The starting design was a 119-residue nanobody modelled against a head-tail adaptor protein from Bacteroidales. All structures and binding outcomes here were computed, not measured. Numbering is sequential along each chain, with no antibody scheme.

Target: MRAGLLTETIKIQKPVAVETKYSGKVTEYKDFITTKASVLHLSGSRRVSAGEIINDYSVRFVIRYYHKVTADMIIIHAGVKYRIHDINPEKSKQSLTITAEVINE

Starting design: EVQLVESGGGVVQPGGSLRLSCAASGFSVSTNGLYWYRQAAGIERELIASISTKDYTNYVDSVKGRFTISRDNSENTMYLQMNSLRAEDTGLYYCAAIPRRRGVLRLYWGQGTLVTVSS

Predicted starting complex, target first:
């Protein structure tokens, strides 16, 4: 991947454990990396699952492979939050291709 | 209220199999990313498997080919099938999710279920 194609800014957040007063454990998301990425918006789909209408909008992010990214991290781009589907390293180019889907509110 | 309850842990010999279950309430497993973590004594909790809303799966190298994450939308439950178990797989296993909710984005997980692999 050529670095000149990485024109968008994204923030990656990782889960950090905090104590809560509810049953079960929770983890809050905290800033980990701010980096440049190429962003390709993939076509979305609309489906019904468990009585809910789900927007399956997906994005492909390509970043340089400087930091370990794990599938439980989230990506923020232009104020929109994304859950990671897939992380595909291309070590010969030192890049990561991350496929992610929007987190619906 | 979001709740995750793990079950299926136990004692097993090396080479054996276990199936962990994670019953979810307060959200749907079909509309959320789902995760399994493990924590061995003296080690930080590590993500070992994940499944997306489109059934894309990821595994850490140490479990690839041996563990399978899955879900049953009708039972609102996810699973971790663990085959060819090794002593290093011993630990507490947690399921986790990021529920589709307003407000602060949080990863929820349960109390954990203990897996012990010993000869």
């Amino acid at each position: 991947m050529r670095a000149g194609l990485l024109t968008e800014t994204i923030k990656i957040q990782k889960p950090v454990a905090v104590e809560t007063k509810y049953s079960g454990k929770v983890t809050e998301y905290k800033d980990f990396i701010t980096t440049k990425a190429s962003v390709l918006h993939l076509s979305g789909s609309r489906r019904v699952s468990a009585g809910e209408i789900i927007n399956d909008y997906s994005v492909r992010f390509v970043i340089r492979y400087y930091h370990k990214v794990t599938a439980d991290m989230i990506i923020i781009h232009a104020g929109v939050k994304y859950r990671i589907h897939d992380i595909n390293p291309e070590k010969s180019k030192q890049s990561l291709t991350i496929t992610a889907e929007v987190i619906n509110e | 209220e979001v709740q995750l309850v793990e079950s299926g842990g136990g004692v097993v010999q090396p080479g054996g199999s276990l199936r962990l279950s994670c019953a979810a309430s307060g959200f749907s497993v079909s509309t959320n990313g789902l995760y399994w973590y493990r924590q061995a004594a003296g080690i930080e909790r590590e993500l070992i498997a994940s499944i997306s809303t489109k059934d894309y799966t990821n595994y850490v190298d140490s479990v690839k080919g041996r563990f399978t994450i899955s879900r049953d939308n009708s039972e609102n439950t996810m699973y971790l099938q663990m085959n060819s178990l090794r002593a290093e797989d011993t630990g507490l296993y947690y399921c986790a999710a990021i529920p589709r909710r307003r407000g602060v984005l949080r990863l929820y997980w349960g109390q954990g279920t203990l897996v012990t692999v010993s000869s």

The binder's CDR3 and the framework just after it lay along target K25 to Y29, with binder L107 and W109 making backbone hydrogen bonds to target T27 and K25. Binder I98 and L105 covered a hydrophobic patch formed by target Y29, I74 and I103. Binder Y35 and Y37 met target D72, while CDR2 sat against target H85 and E101.

The first step was I98L+L105I, and predicted affinity stayed about the same. Binder L98 kept target Y29 and added contact with R83, including a hydrogen bond from its own backbone, while I105 traded target I74 for K81. Contacts made by binder S30, T31 and T53 were lost, perhaps offsetting any gain. The start remained the best design so far.

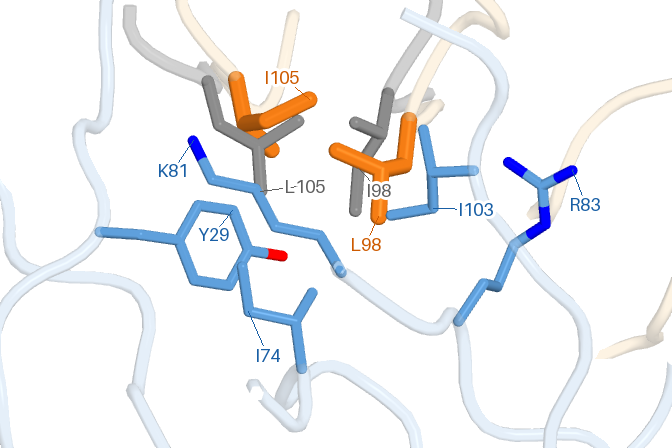
I98L and L105I beside target Y29, I74, K81, R83 and I103, with old side chains gray, new ones orange and target residues blue. Here and below, any dashes link polar atoms that lie close in one sampled model; the text follows the consensus of the predictions, so the two can differ.

In the model, N58H+R100L appeared neutral and was not kept. Binder H58 rested on target A71 as the asparagine had. Leucine at 100 gave up the arginine's salt bridge to target E52 and shifted from target I54 and N104 to I103 and E105, suggesting that this charge pair was dispensable.

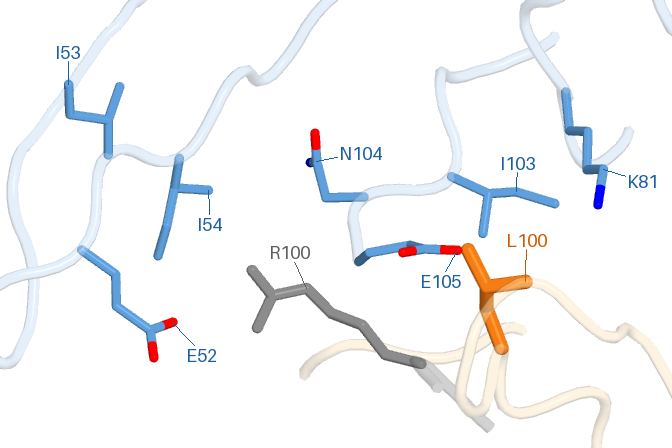
R100L with target E52, I54, I103, N104 and E105.

The L107W+Y108Q variant was set against the start, and its predicted binding was far inferior. Binder L107 and Y108 had lain against target T27 and V26. The variant could not be placed reliably, so its contacts were unknown; a bulky indole or the loss of the tyrosine ring may have disturbed the backbone pairing.

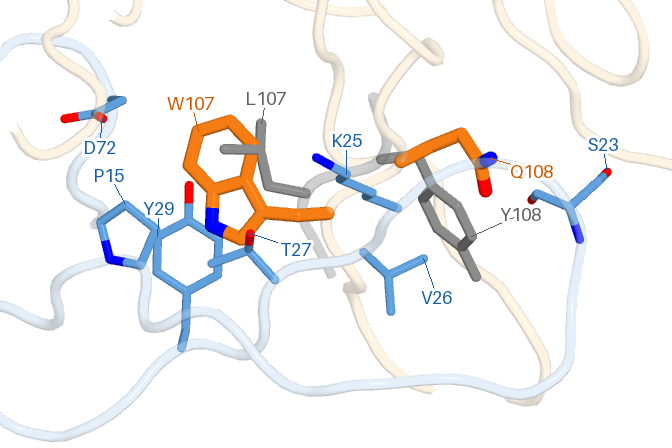
L107W and Y108Q laid onto the earlier pose, near target K25, V26 and T27.

Computed affinity following Y35W+L105W turned out far lower. Binder Y35 had touched target D72, and L105 had occupied the hydrophobic patch. No dependable pose emerged. Either site may have lacked room for tryptophan.

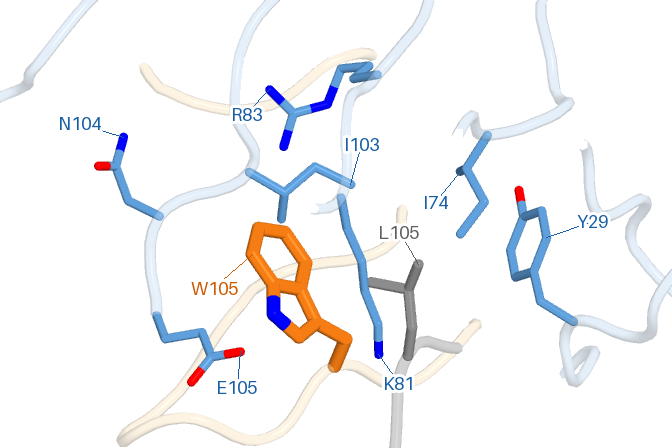
L105W laid onto the earlier pose, near target Y29, I74 and I103.

S52L+R101Y, applied to the start, yielded a much looser binder in the prediction. Binder L52 extended the serine's contact with target H85 to R83 and I84, while Y101 lost the arginine's glancing touch on target E105. Binder S30 and R106 each lost a contact too, so wider packing at one position did not mean a better interface.

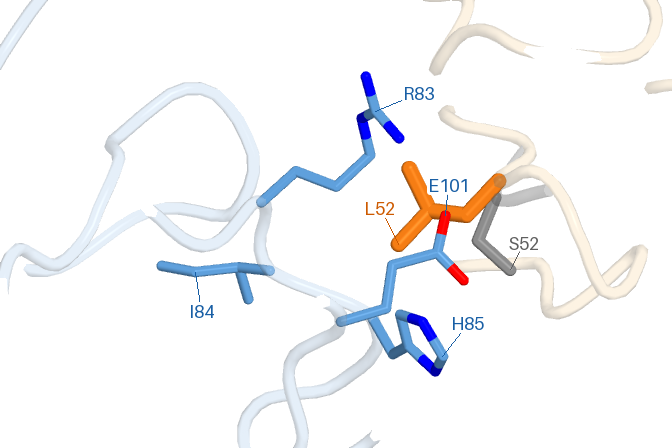
S52L with target R83, I84, H85 and E101.

Predicted affinity for the S52Y+R100L variant went down. Binder Y52 kept target H85 and hydrogen-bonded to the backbone of I84, while L100 lost the salt bridge and retained only target N104. Since R100L had been tolerated in another pair, the tyrosine was the likelier cause, despite its added bond.

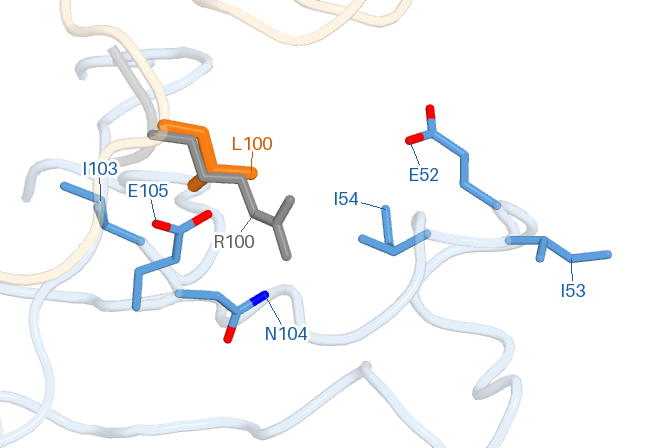
R100L near target E52, I54 and N104.

In the model, I98M+L105I appeared to boost binding, and it became the best design so far. Binder M98 reached beyond target Y29 to D72 and I74, and I105 again exchanged target I74 for K81. Binder R100 let go of target E52 and I54. This variant differed from the first step's only at 98, so methionine outperformed leucine there, plausibly because its flexible, unbranched chain fitted the patch better.

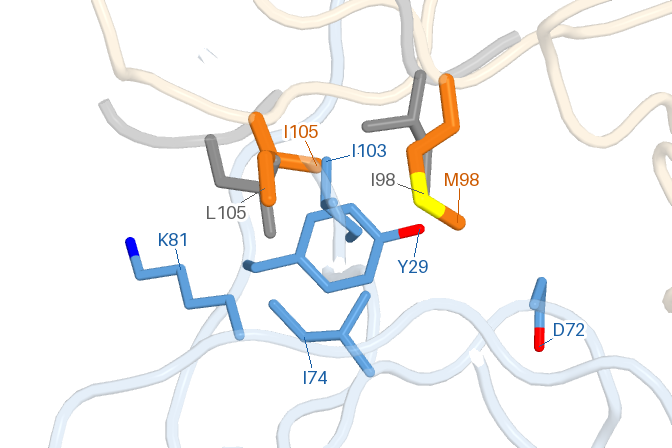
I98M and L105I with target Y29, D72, I74, K81 and I103.

The S28T+L107F variant was compared with this new best, and its modelled binding was far inferior. Binder position 28 made no lasting contact in either form. At 107, phenylalanine touched target T27 and D72 but lost leucine's contact with P15 and its backbone bond to T27. Binder R106 and Y108 also left target V26, suggesting that the larger ring pried the paired strands apart.

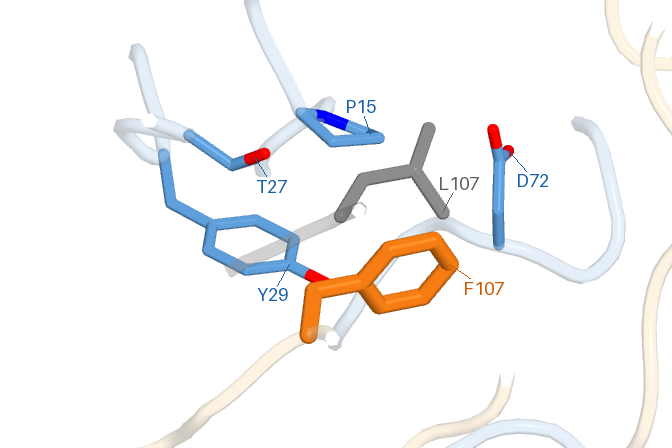
L107F with target P15, T27, Y29 and D72.

Expected affinity after R100M+I105W came out far lower. Binder R100 had by now been hydrogen-bonded to the backbone of target I103 and salt-bridged to E105, which methionine's side chain cannot reproduce, and I105 had touched target Y29, K81 and I103. As with the earlier tryptophan at 105, no trustworthy pose was found, casting suspicion on bulk there.

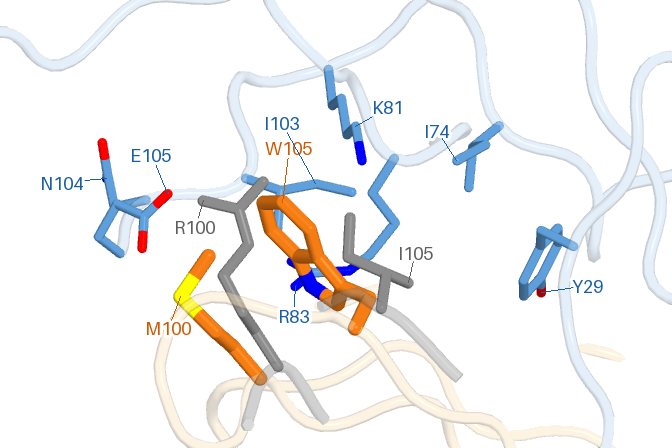
R100M and I105W laid onto the earlier pose, near target Y29, K81, I103 and E105.

S52H+R100Y yielded a binder predicted to be about equivalent to the best design so far, and was not kept. Binder H52 still lay against target H85, but its hydrogen bond went to the backbone of I84, where serine's had gone to H85. Binder Y100 lay along target I103, N104 and E105, and this packing may have made up for arginine's lost polar bonds.

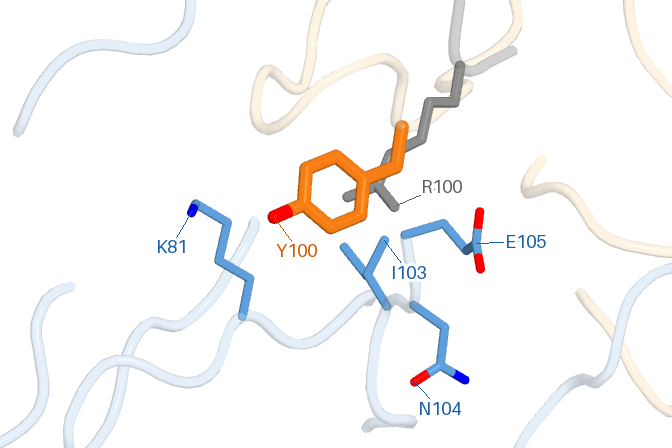
R100Y with target K81, I103, N104 and E105.

Predicted affinity for the Y56L+I105L variant fell. Binder L56 still touched target H85, though without an aromatic ring to offer the histidine. Leucine at 105 regained target I74 but lost K81 and I103. Either replacement could have been responsible.

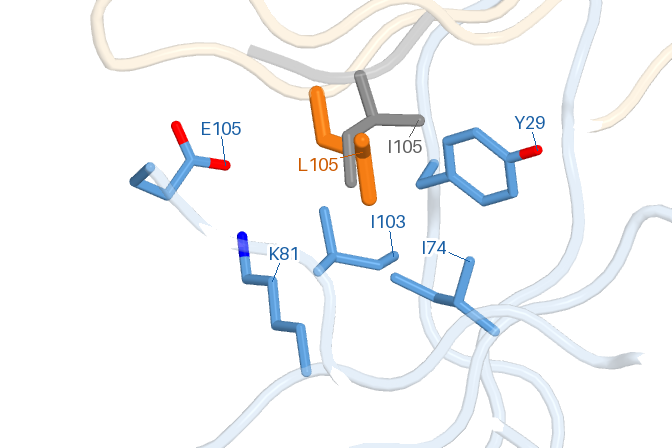
I105L with target Y29, I74, K81 and I103.

By the calculation, N58Q+R100K appeared neutral and was set aside. The longer binder Q58 kept target A71 and added a hydrogen bond to D86. Binder K100 stayed against target I103 and E105 without arginine's hydrogen bond or salt bridge, so gain and loss may have cancelled.

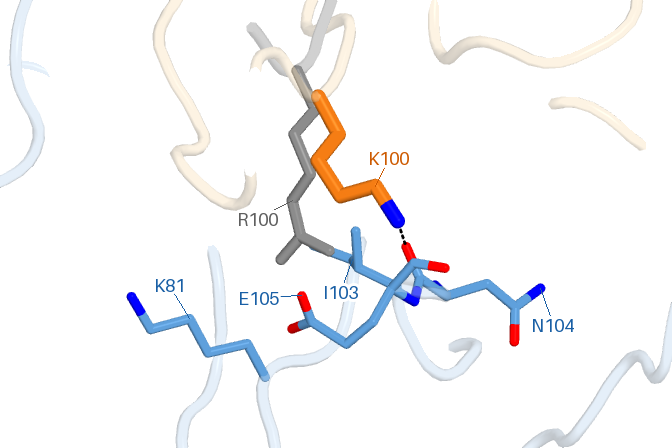
R100K with target K81, I103, N104 and E105.

The S52N+K54L variant was set against the best design so far, and its computed binding was far weaker. Binder N52 preserved serine's packing and hydrogen bond with target H85, whereas L54 lost lysine's contact with that residue. Removing a positive charge near acidic target residues may have mattered, but the contacts alone did not explain so large a drop.

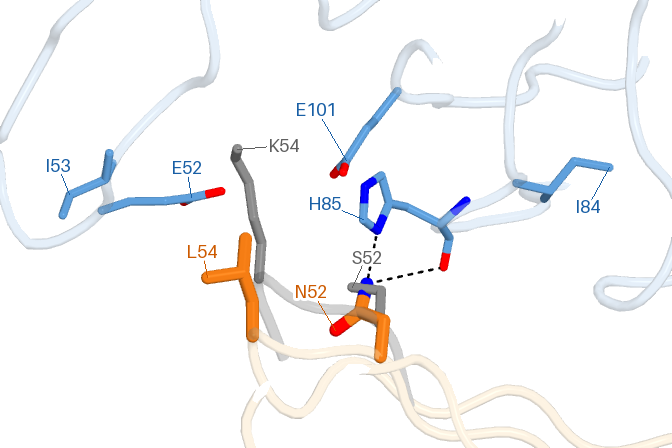
S52N and K54L with target E52, I84, H85 and E101.

Modelled affinity following G33S+P99L turned out higher, and both replacements were carried forward. Binder G33 had only grazed target R83, whereas serine hydrogen-bonded to it. Elsewhere, binder Y35 gained a bond to the backbone of target A71, and binder T53 and K54 reached target R83 and E101, although M98 left target Y29. Position 99 had no stable contact before or after, but removing proline may have let CDR3 relax, so neither replacement could take sole credit.

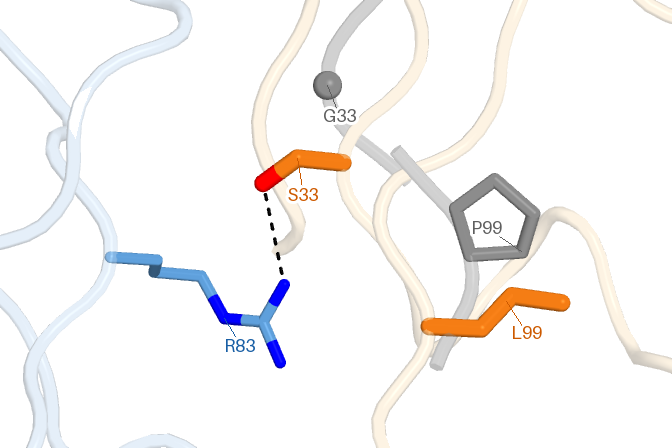
G33S and P99L with target R83.

Y35R+Y108D, applied to this binder, gave far looser predicted binding. The two tyrosines had engaged target A71 and D72 at one site and V26 at the other. The variant had no reliable pose; charged side chains were presumably poor substitutes for those packed rings.

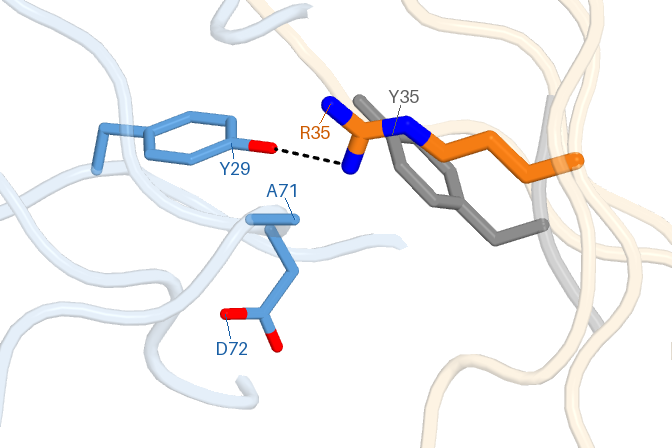
Y35R with target Y29, A71 and D72.

Predicted affinity for the S33A+I105L variant went down. Lacking a hydroxyl, binder A33 only brushed target R83, and leucine at 105 lost target K81. Hydrogen bonds from binder Y35 and S52 also disappeared. This was consistent with useful roles for S33 and I105, without separating them.

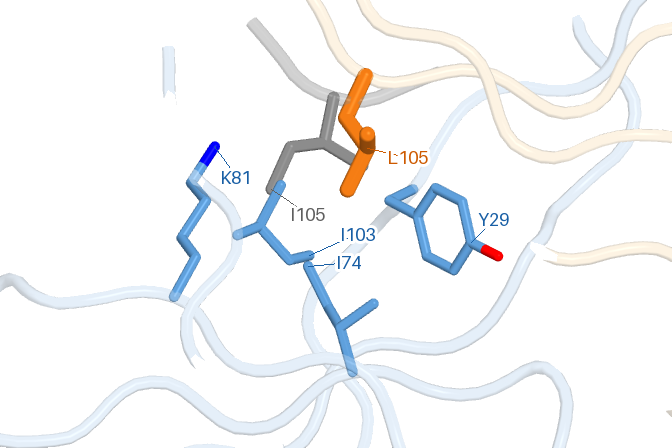
I105L beside target Y29, I74, K81 and I103.

The best design overall carried G33S+I98M+P99L+L105I. Its interface was modelled with confidence, and its predicted binding was far better than the start's.

Final design: EVQLVESGGGVVQPGGSLRLSCAASGFSVSTNSLYWYRQAAGIERELIASISTKDYTNYVDSVKGRFTISRDNSENTMYLQMNSLRAEDTGLYYCAAMLRRRGVIRLYWGQGTLVTVSS

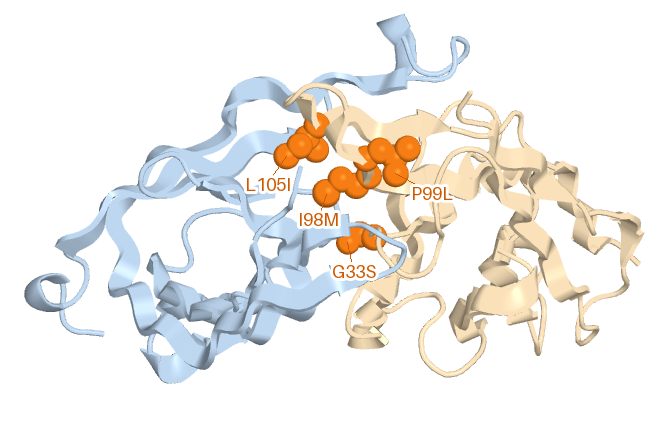
The whole final complex, with the target pale blue, the binder pale orange and side chains that differ from the start as orange spheres.

The predictions favored a binder that covered target Y29, I74 and I103 with medium-sized hydrophobic side chains, best supplied by M98 and I105. They favored keeping binder L107, Y108 and W109 along target K25 to T27, tyrosines at 35 and 37 against target D72, and a small hydrogen-bonding serine at 33 for target R83. Around target H85, no tested variant improved on binder S52, K54 and Y56, while binder positions 58 and 100 accepted several kinds of side chain.

The predictions disfavored variants with tryptophan at 105, aromatic rings at 107, charges at 35 and 108, leucine at 54 or 56, or leucine, tyrosine or asparagine at 52. Because replacements came in pairs, these cautions were firmest where a pattern recurred, as with bulk at 105 and 107.